The target is the RNA-binding protein KhpA from Actinomycetota, possibly a single domain of it: MSDLAPRAHAVLAHLCTSIVDHPDEVSIETVVDGDKAVRFDVSVHNEDMGRVIGRRGRVASAIRTVVNAAGSTEGVSCKVEFID

The starting binder is a nanobody: QVQLVESGGSLVQPGGSLRLSCAASGRGVNISATGWFRQAPGKEREFVAAIRRIRGSTNYADSAKGRFTLSRDNTKNTVYLQMNSLKPDDTAVYYCAAARYVYGDSFSYLYAYWGQGTQVTVSS

Modelled complex:
């Protein structure tokens, strides 16, 4: 299987590491979730979880939108899950 | 591009212990699982153990079970292989390898990145 959604991964990594106070604690696991579908599981420092989620989930929603848009250019559906 | 660097290989007596390290360069690296493989002279490379980056679940070859333990420090992009009760048959070059993505709970990965190897020698 060829590399899936490398642009989406790069966008997600960039956004998360730019937002948080502890960028070295950002980790992403890419899980194949179908033929042209992936799920990114994201772990951040627990003090940063509020930053990536945002009030009423607005930051997480924005991250998901941008990452899925990037994945769409690669023909891959992308989900993002923040793991506590 | 991800570069993997192994360290910790050494000469050790039977019954001894070693800890190998596998460090990956950079932040936000595209690694979802890390595995250890080994190759003894004149033999094919064989799987030793693997660990998921976030979930931390592990899988061990039968030859490693009960003697070897994986752990990770994601803040340093480093995976450790603690090897105890070493035997002459464990003598090999040990390679770390990394997969960009995983499939559910499977440990059947396509390893895209490989280190240069670190020599482990178990001899009296």
């Amino acid at each position: 299987m060829s590399d899936l959604a490398p642009r989406a991964h790069a966008v997600l990594a960039h956004l998360c590491t730019s937002i948080v106070d502890h960028p070295d604690e950002v980790s992403i696991e890419t899980v194949v979730d179908g033929d042209k579908a992936v799920r990114f599981d994201v772990s951040v420092h627990n003090e940063d979880m509020g930053r990536v989620i945002g009030r009423r989930g607005r930051v997480a929603s924005a991250i998901r939108t941008v990452v899925n848009a990037a994945g769409s250019t690669e023909g891959v559906s992308c989900k993002v899950e923040f793991i506590d | 591009q991800v570069q993997l660097v192994e360290s910790g290989g050494s000469l050790v007596q039977p019954g001894g212990s070693l800890r190998l390290s596998c460090a990956a360069s950079g932040r936000g690296v595209n690694i979802s699982a890390t595995g250890w493989f080994r190759q003894a002279p004149g033999k094919e490379r064989e799987f030793v153990a693997a660990i998921r980056r976030i979930r931390g679940s592990t899988n061990y070859a039968d030859s490693a079970k009960g003697r070897f333990t994986l752990s990770r420090d994601n803040t340093k992009n480093t995976v450790y292989l603690q090897m105890n009760s070493l035997k002459p048959d464990d003598t090999a070059v040990y390679y770390c390898a990394a997969a960009r993505y995983v499939y559910g709970d499977s440990f059947s990965y396509l390893y895209a990145y490989w280190g240069q190897g670190t020599q482990v020698t178990v001899s009296s």

The site centers on the target's strand from Ser27 to Asp33, with neighboring strands and the N-terminus. The binder's CDR1 lies by target His9, CDR2 covers the area around target Glu29, and CDR3 runs along target Thr30 to Val32 and reaches Asp3. Numbering is sequential along each chain, without an antibody scheme.

Every structure and effect described here is computed, and none is measured. Each mutant is built on and compared with the baseline, the best design so far.

## Mutant 1: R27T/S32R/I54L

The R27T/S32R/I54L mutant's predicted affinity sinks far below the baseline. It cannot be placed reliably, so only the old contacts offer clues. The binder's Arg27 forms a salt bridge with target Asp24, its Ser32 hydrogen-bonds to the backbone of target Thr30, and its Ile54 rests on a broad patch including target Ile28, Val42 and Ile83. Disturbing any of these could be costly.

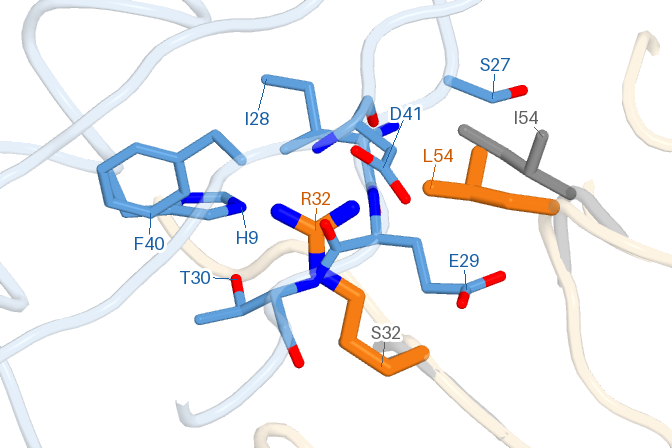
I54L and S32R overlaid on the baseline pose near target Ile28, Glu29 and Thr30, with old side chains gray, new ones orange and target residues blue. In every panel, a dashed line is a polar contact in that particular model; only those that persist from model to model count as bonds in the text.

## Mutant 2: N30G/Y101E/G104R

What N30G/Y101E/G104R does is boost predicted binding. The binder's Gly30 gives up a hydrogen bond to target His9. Its Glu101 keeps tyrosine's contacts and adds hydrogen bonds to the backbone of target Asp3 and Leu4, despite Asp3's like charge. Where glycine only grazed the target, Arg104 makes a backbone hydrogen bond with target Val32 and a salt bridge with Asp33. These gains plausibly outweigh the loss, and this mutant becomes the baseline.

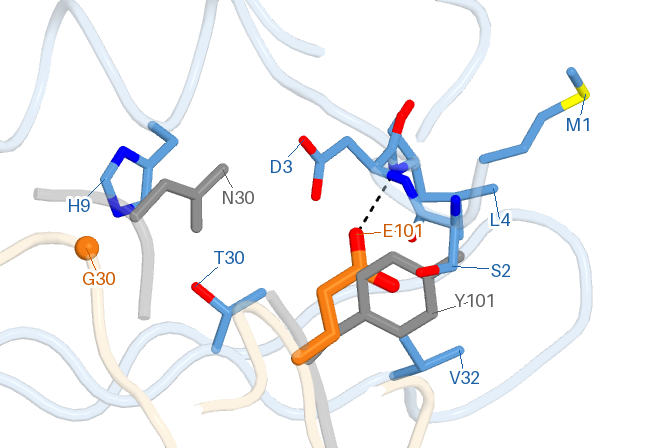
Y101E and N30G with target Asp3, Leu4, His9, Thr30 and Val32.

## Mutant 3: I31L/I54P

Compared with the baseline, I31L/I54P is predicted to reduce affinity sharply. No dependable complex emerges. The binder's Ile31 only brushes target Ile28, whereas its Ile54 combines broad packing with a backbone hydrogen bond to target Glu29. Proline lacks an amide hydrogen and restricts the loop, making it a natural suspect, though its effect is not isolated.

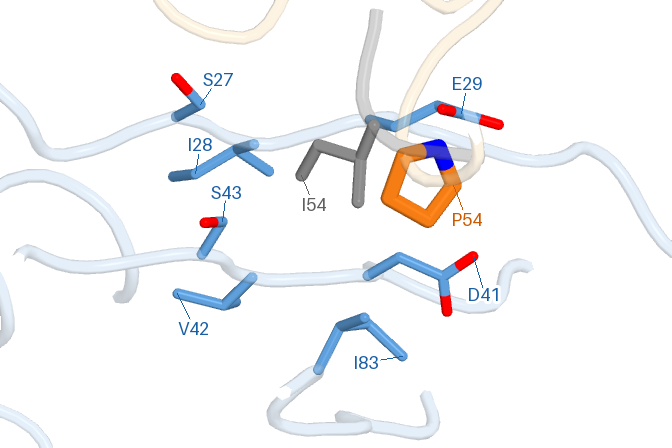
I54P overlaid on the baseline pose among target Ile28, Glu29, Val42 and Ile83.

## Mutant 4: S32R/R52I

With the binder modified by S32R/R52I, its predicted affinity falls steeply. The binding mode becomes uncertain. Both original side chains lie against target Glu29, and the binder's Arg52 forms a salt bridge with it. An arginine at position 32 might seem able to take over that pairing, but may be too large for serine's place beside the strand.

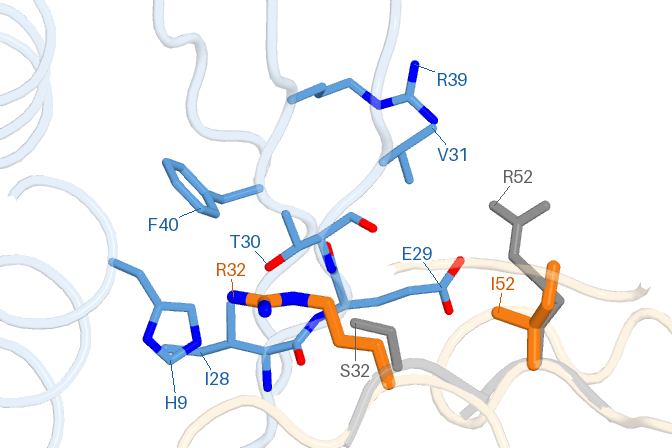
S32R and R52I overlaid on the baseline pose near target Glu29, Thr30 and Arg39.

## Mutant 5: E101Y/R104G

For E101Y/R104G, the computed verdict on binding is strongly unfavorable. The binder's Tyr101 hydrogen-bonds to the backbone of target Ser2 instead of Asp3 and Leu4. Its Gly104 has no lasting contact, and its Arg55 stops packing against target Glu29. This mutant is the starting design plus N30G, so the earlier gain appears to depend on Glu101, Arg104 or both.

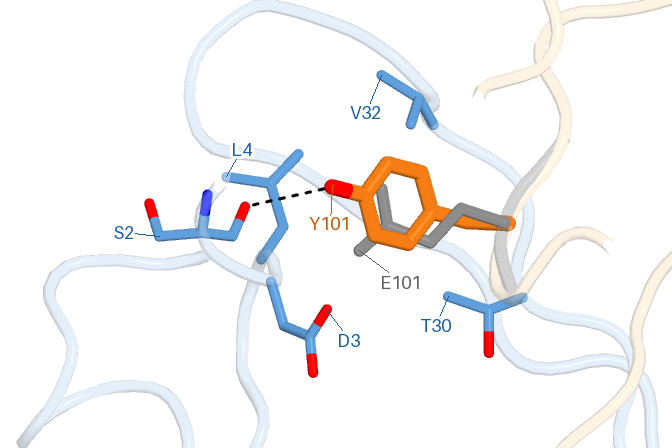
E101Y with target Ser2, Asp3, Leu4, Thr30 and Val32.

## Mutant 6: G28P/S32I/L110W

With G28P/S32I/L110W, the binder is expected to grip the target far worse. Its placement is unresolved. The binder's Gly28 and Leu110 are peripheral, but Ser32 bonds to the target's backbone, which isoleucine's hydrocarbon side chain cannot do. Proline may also distort CDR1.

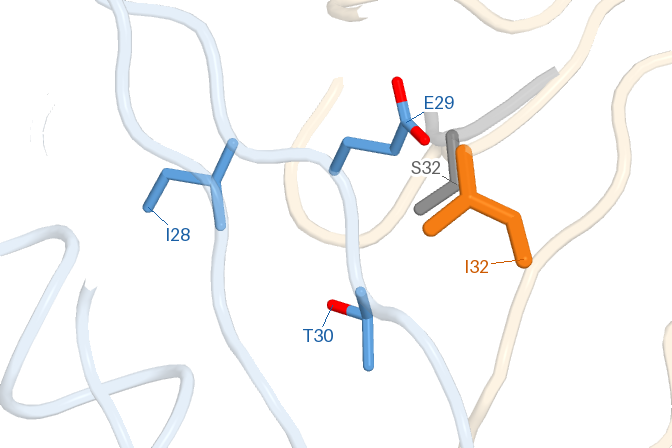
S32I overlaid on the baseline pose beside target Ile28, Glu29 and Thr30.

## Mutant 7: Y103L/R104Q

The Y103L/R104Q mutant's computed affinity drops well below the baseline. No trustworthy structure results. Leucine removes the binder's aromatic ring from target Val32, and neutral glutamine cannot form Arg104's salt bridge with target Asp33. Either could loosen this end of CDR3.

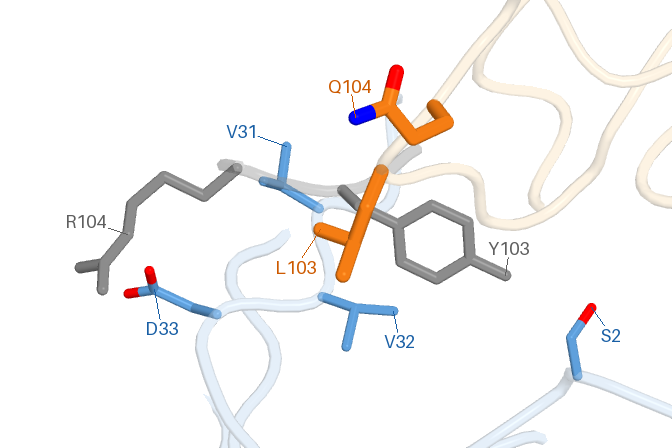
Y103L and R104Q overlaid on the baseline pose near target Val32 and Asp33.

## Mutant 8: R52G/R100E/R104K

The predicted effect of R52G/R100E/R104K is to reduce binding greatly. The new contacts cannot be read with confidence. The binder's arginines pair with target Glu29, Asp3 and Asp33, respectively. Lysine keeps the charge, but glycine removes it and Glu100 would face Asp3 with a like charge, probably a poor match.

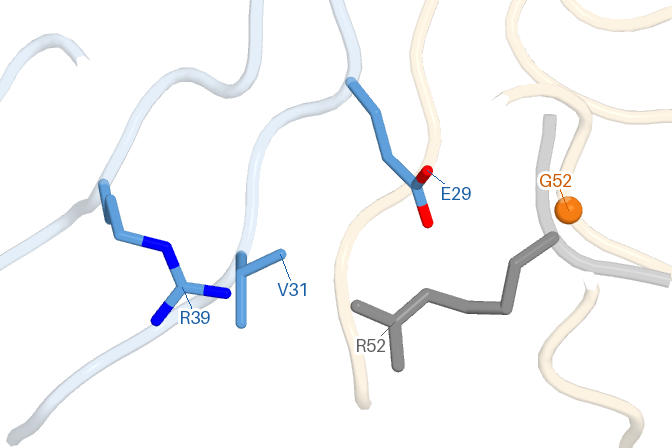
R52G with target Glu29, Val31 and Arg39.

## Mutant 9: V29L/R100S/E101V

Relative to the baseline, V29L/R100S/E101V is predicted to weaken affinity severely. The binder's Leu29 loses valine's packing against target Ala13 and Ile28. Its Ser100 offers target Asp3 a hydrogen bond in place of a salt bridge, and its Val101 abandons the target's N-terminus. The backbone bond from binder Arg104 to target Val32 also disappears, as does binder Arg55's packing against target Glu29. The loss likely reflects loosening across all three loops.

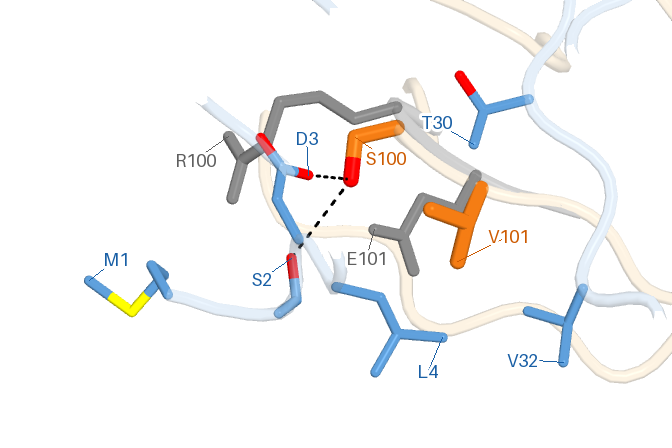
E101V and R100S with target Asp3, Leu4, Thr30 and Val32.

## Mutant 10: I31S/V102Y

Once I31S/V102Y is introduced, the binder's modelled affinity plunges. It finds no convincing position on the target. The binder's Val102 pairs backbone to backbone with target Thr30 and Val32, like an added strand, and bulky tyrosine may upset that fit. Serine at the binder's position 31 could also weaken the loop's own packing.

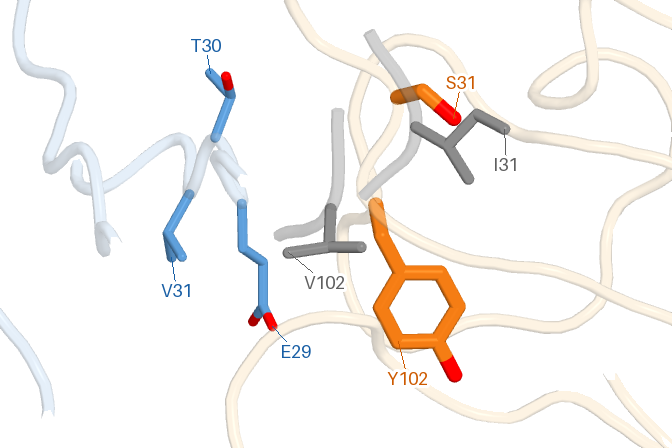
V102Y and I31S overlaid on the baseline pose near target Glu29, Thr30 and Val31.

## Mutant 11: I54Y/V102L/Y103L

For I54Y/V102L/Y103L, the predicted verdict is very unfavorable. The complex is too uncertain to interpret. The binder's Ile54 and Val102 sit on either side of target Glu29's neighborhood, and both branch close to the backbone, a shape suited to extended chains. Their replacements lack that shape, and the binder's ring against target Val32 goes too.

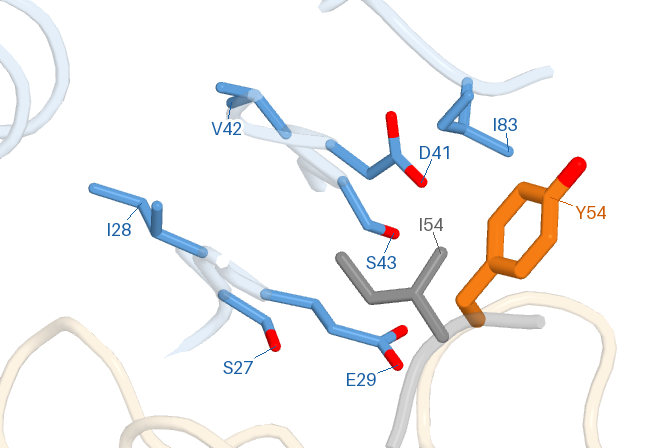
I54Y with target Ile28, Glu29, Asp41, Val42 and Ile83.

## Mutant 12: I31L/R104S/L110F

Carrying I31L/R104S/L110F, the binder is predicted to hold the target much less well. Its Leu31 still skims target Ile28, and its Phe110 loses a faint contact with target Met1. The clearest change is at binder Ser104, which keeps neither the backbone bond to target Val32 nor the salt bridge to Asp33. The binder's Val29 also loses its bond to target His9, and its Arg55 no longer packs against target Glu29, suggesting a wider shift.

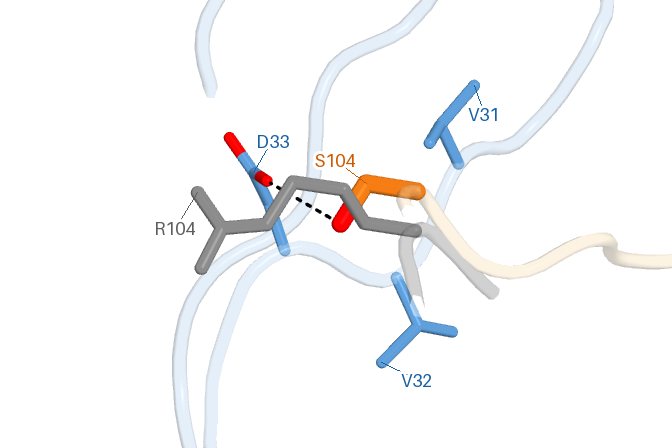
R104S with target Val31, Val32 and Asp33.

## Mutant 13: G28K/R52T/L110A

The G28K/R52T/L110A mutant's predicted affinity rises above the baseline. The new side chains do little directly: the binder's Lys28 grazes target Asp24, its Thr52 gives up the salt bridge to target Glu29, and its Ala110 has no steady contact. However, binder Val29 trades its bond to target His9 for a backbone bond with target Ile28 and packing against Ser27. Binder Arg104 loses its backbone bond to target Val32 and nears target Arg39.

Better strand pairing may explain the gain, as may removing binder Arg52 from beside the like-charged target Arg39. That removal did not rescue the mutants with isoleucine or glycine there, and no single replacement can take the credit. All three enter the baseline.

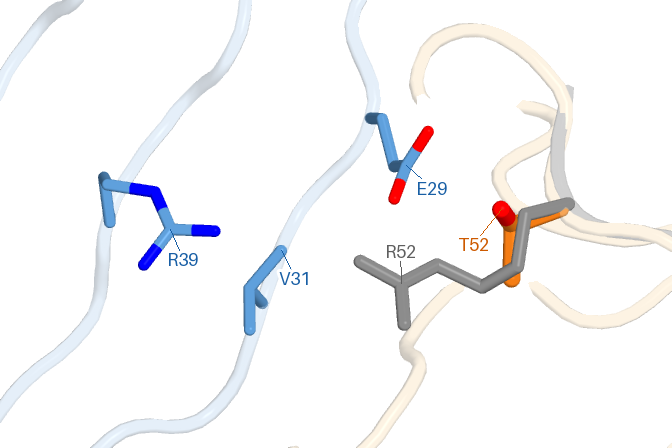
R52T with target Glu29, Val31 and Arg39.

## Mutant 14: S32R/R55Q/R104S

What S32R/R55Q/R104S does is cut predicted binding drastically. No reliable arrangement is found. The replacements would remove the salt bridges from binder Arg55 to target Asp41 and from binder Arg104 to target Asp33. Easing repulsion from target Arg39 apparently does not compensate, and arginine at the binder's position 32 may again crowd the strand.

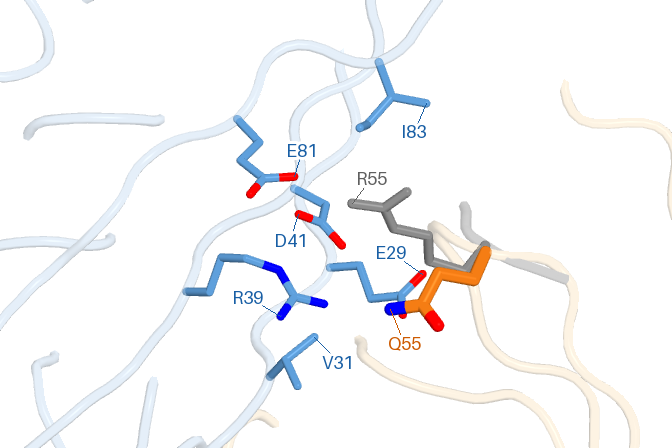
R55Q overlaid on the baseline pose near target Glu29, Arg39, Asp41 and Glu81.

## Mutant 15: K28T/I31V

Against the baseline, K28T/I31V is predicted to enhance affinity. The binder's Thr28 makes no persistent contact, and its Val31 touches target Ile28 only lightly, as isoleucine did. The contacts do not explain the gain, which may come from the shape of CDR1. Both replacements are carried forward.

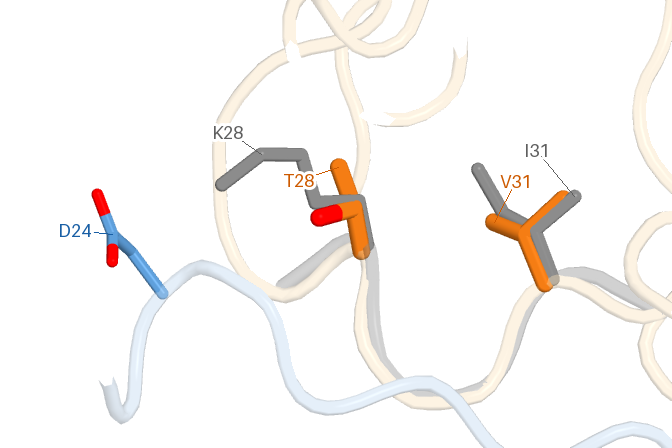
I31V and K28T with target Asp24.

## Mutant 16: S32R/R53L/Y103E

When the binder takes on S32R/R53L/Y103E, its expected affinity falls a long way. Its pose is again undetermined. The original side chains meet target Thr30, Ser27 and Val32, respectively, and charged glutamate is probably a poor partner for that nonpolar valine. Every mutant replacing the binder's Ser32 fares badly, though always with other replacements present.

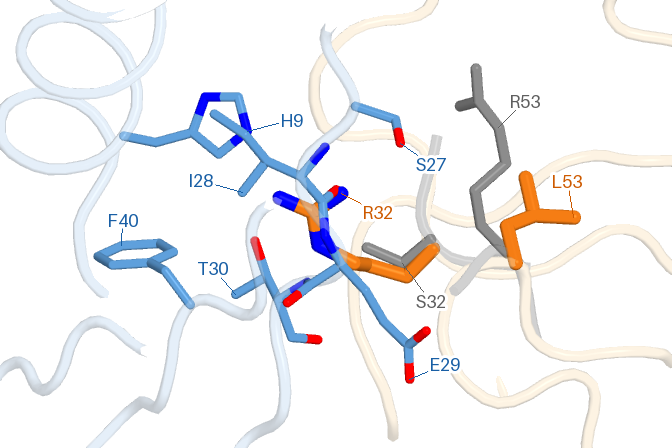
S32R and R53L overlaid on the baseline pose near target Ser27, Glu29 and Thr30.

## Mutant 17: V31S/R100K

Looking at V31S/R100K, the modelled verdict is heavily unfavorable. No credible binding mode appears. Lysine keeps the charge facing target Asp3 but lacks arginine's broad hydrogen-bonding group. Serine at the binder's position 31 also featured in an earlier large loss, so either replacement may be responsible.

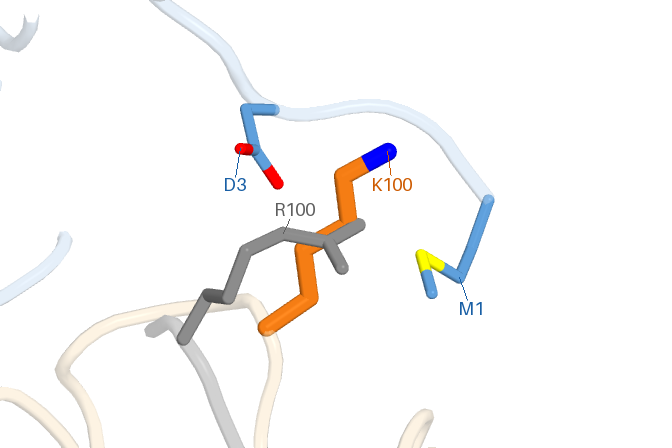
R100K overlaid on the baseline pose near target Met1 and Asp3.

## What the predictions favor

The best design is mutant 15, which carries G28T/N30G/I31V/R52T/Y101E/G104R/L110A. Its interface is confidently modelled, and its predicted binding is far better than the start's.

Final sequence: QVQLVESGGSLVQPGGSLRLSCAASGRTVGVSATGWFRQAPGKEREFVAAITRIRGSTNYADSAKGRFTLSRDNTKNTVYLQMNSLKPDDTAVYYCAAAREVYRDSFSYAYAYWGQGTQVTVSS

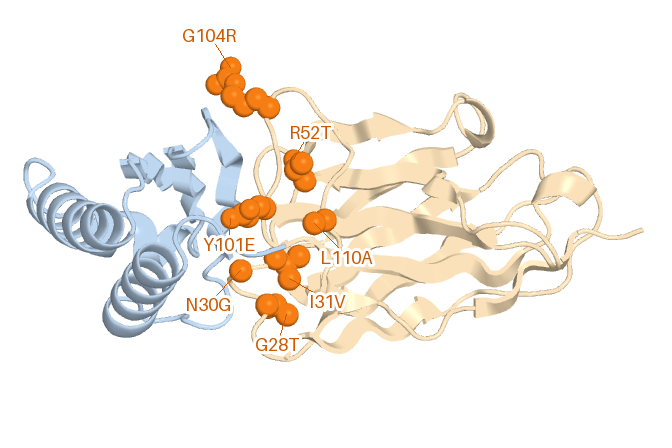
The final complex, with the target pale blue, the binder pale orange and side chains that differ from the start as orange spheres.

The predictions favor a binder that follows the target's strand from Ile28 to Val32. The binder's Val29 and Val102 supply backbone pairing, its small, polar Ser32 bonds to target Thr30, and its Ile54 covers the adjoining sheet. Compact, branched hydrophobic side chains appear to suit binder positions 29, 54 and 102, with aromatic Tyr103 against target Val32.

Around this core, the favored binder sets Arg55 against target Asp41 and Glu81, Arg100 against target Asp3, and Glu101 by the backbone of target Leu4. Every mutant replacing binder Arg104 is predicted to be much worse, although its salt bridge to target Asp33 is absent from the final model. Threonine serves at binder position 52, so that salt bridge to target Glu29 seems dispensable.

The predictions argue against bulk at binder positions 32 and 102, proline in CDR1 or CDR2, serine at 31, and replacing Ile54 or Arg100. Because every mutant combines replacements, these preferences remain inferences.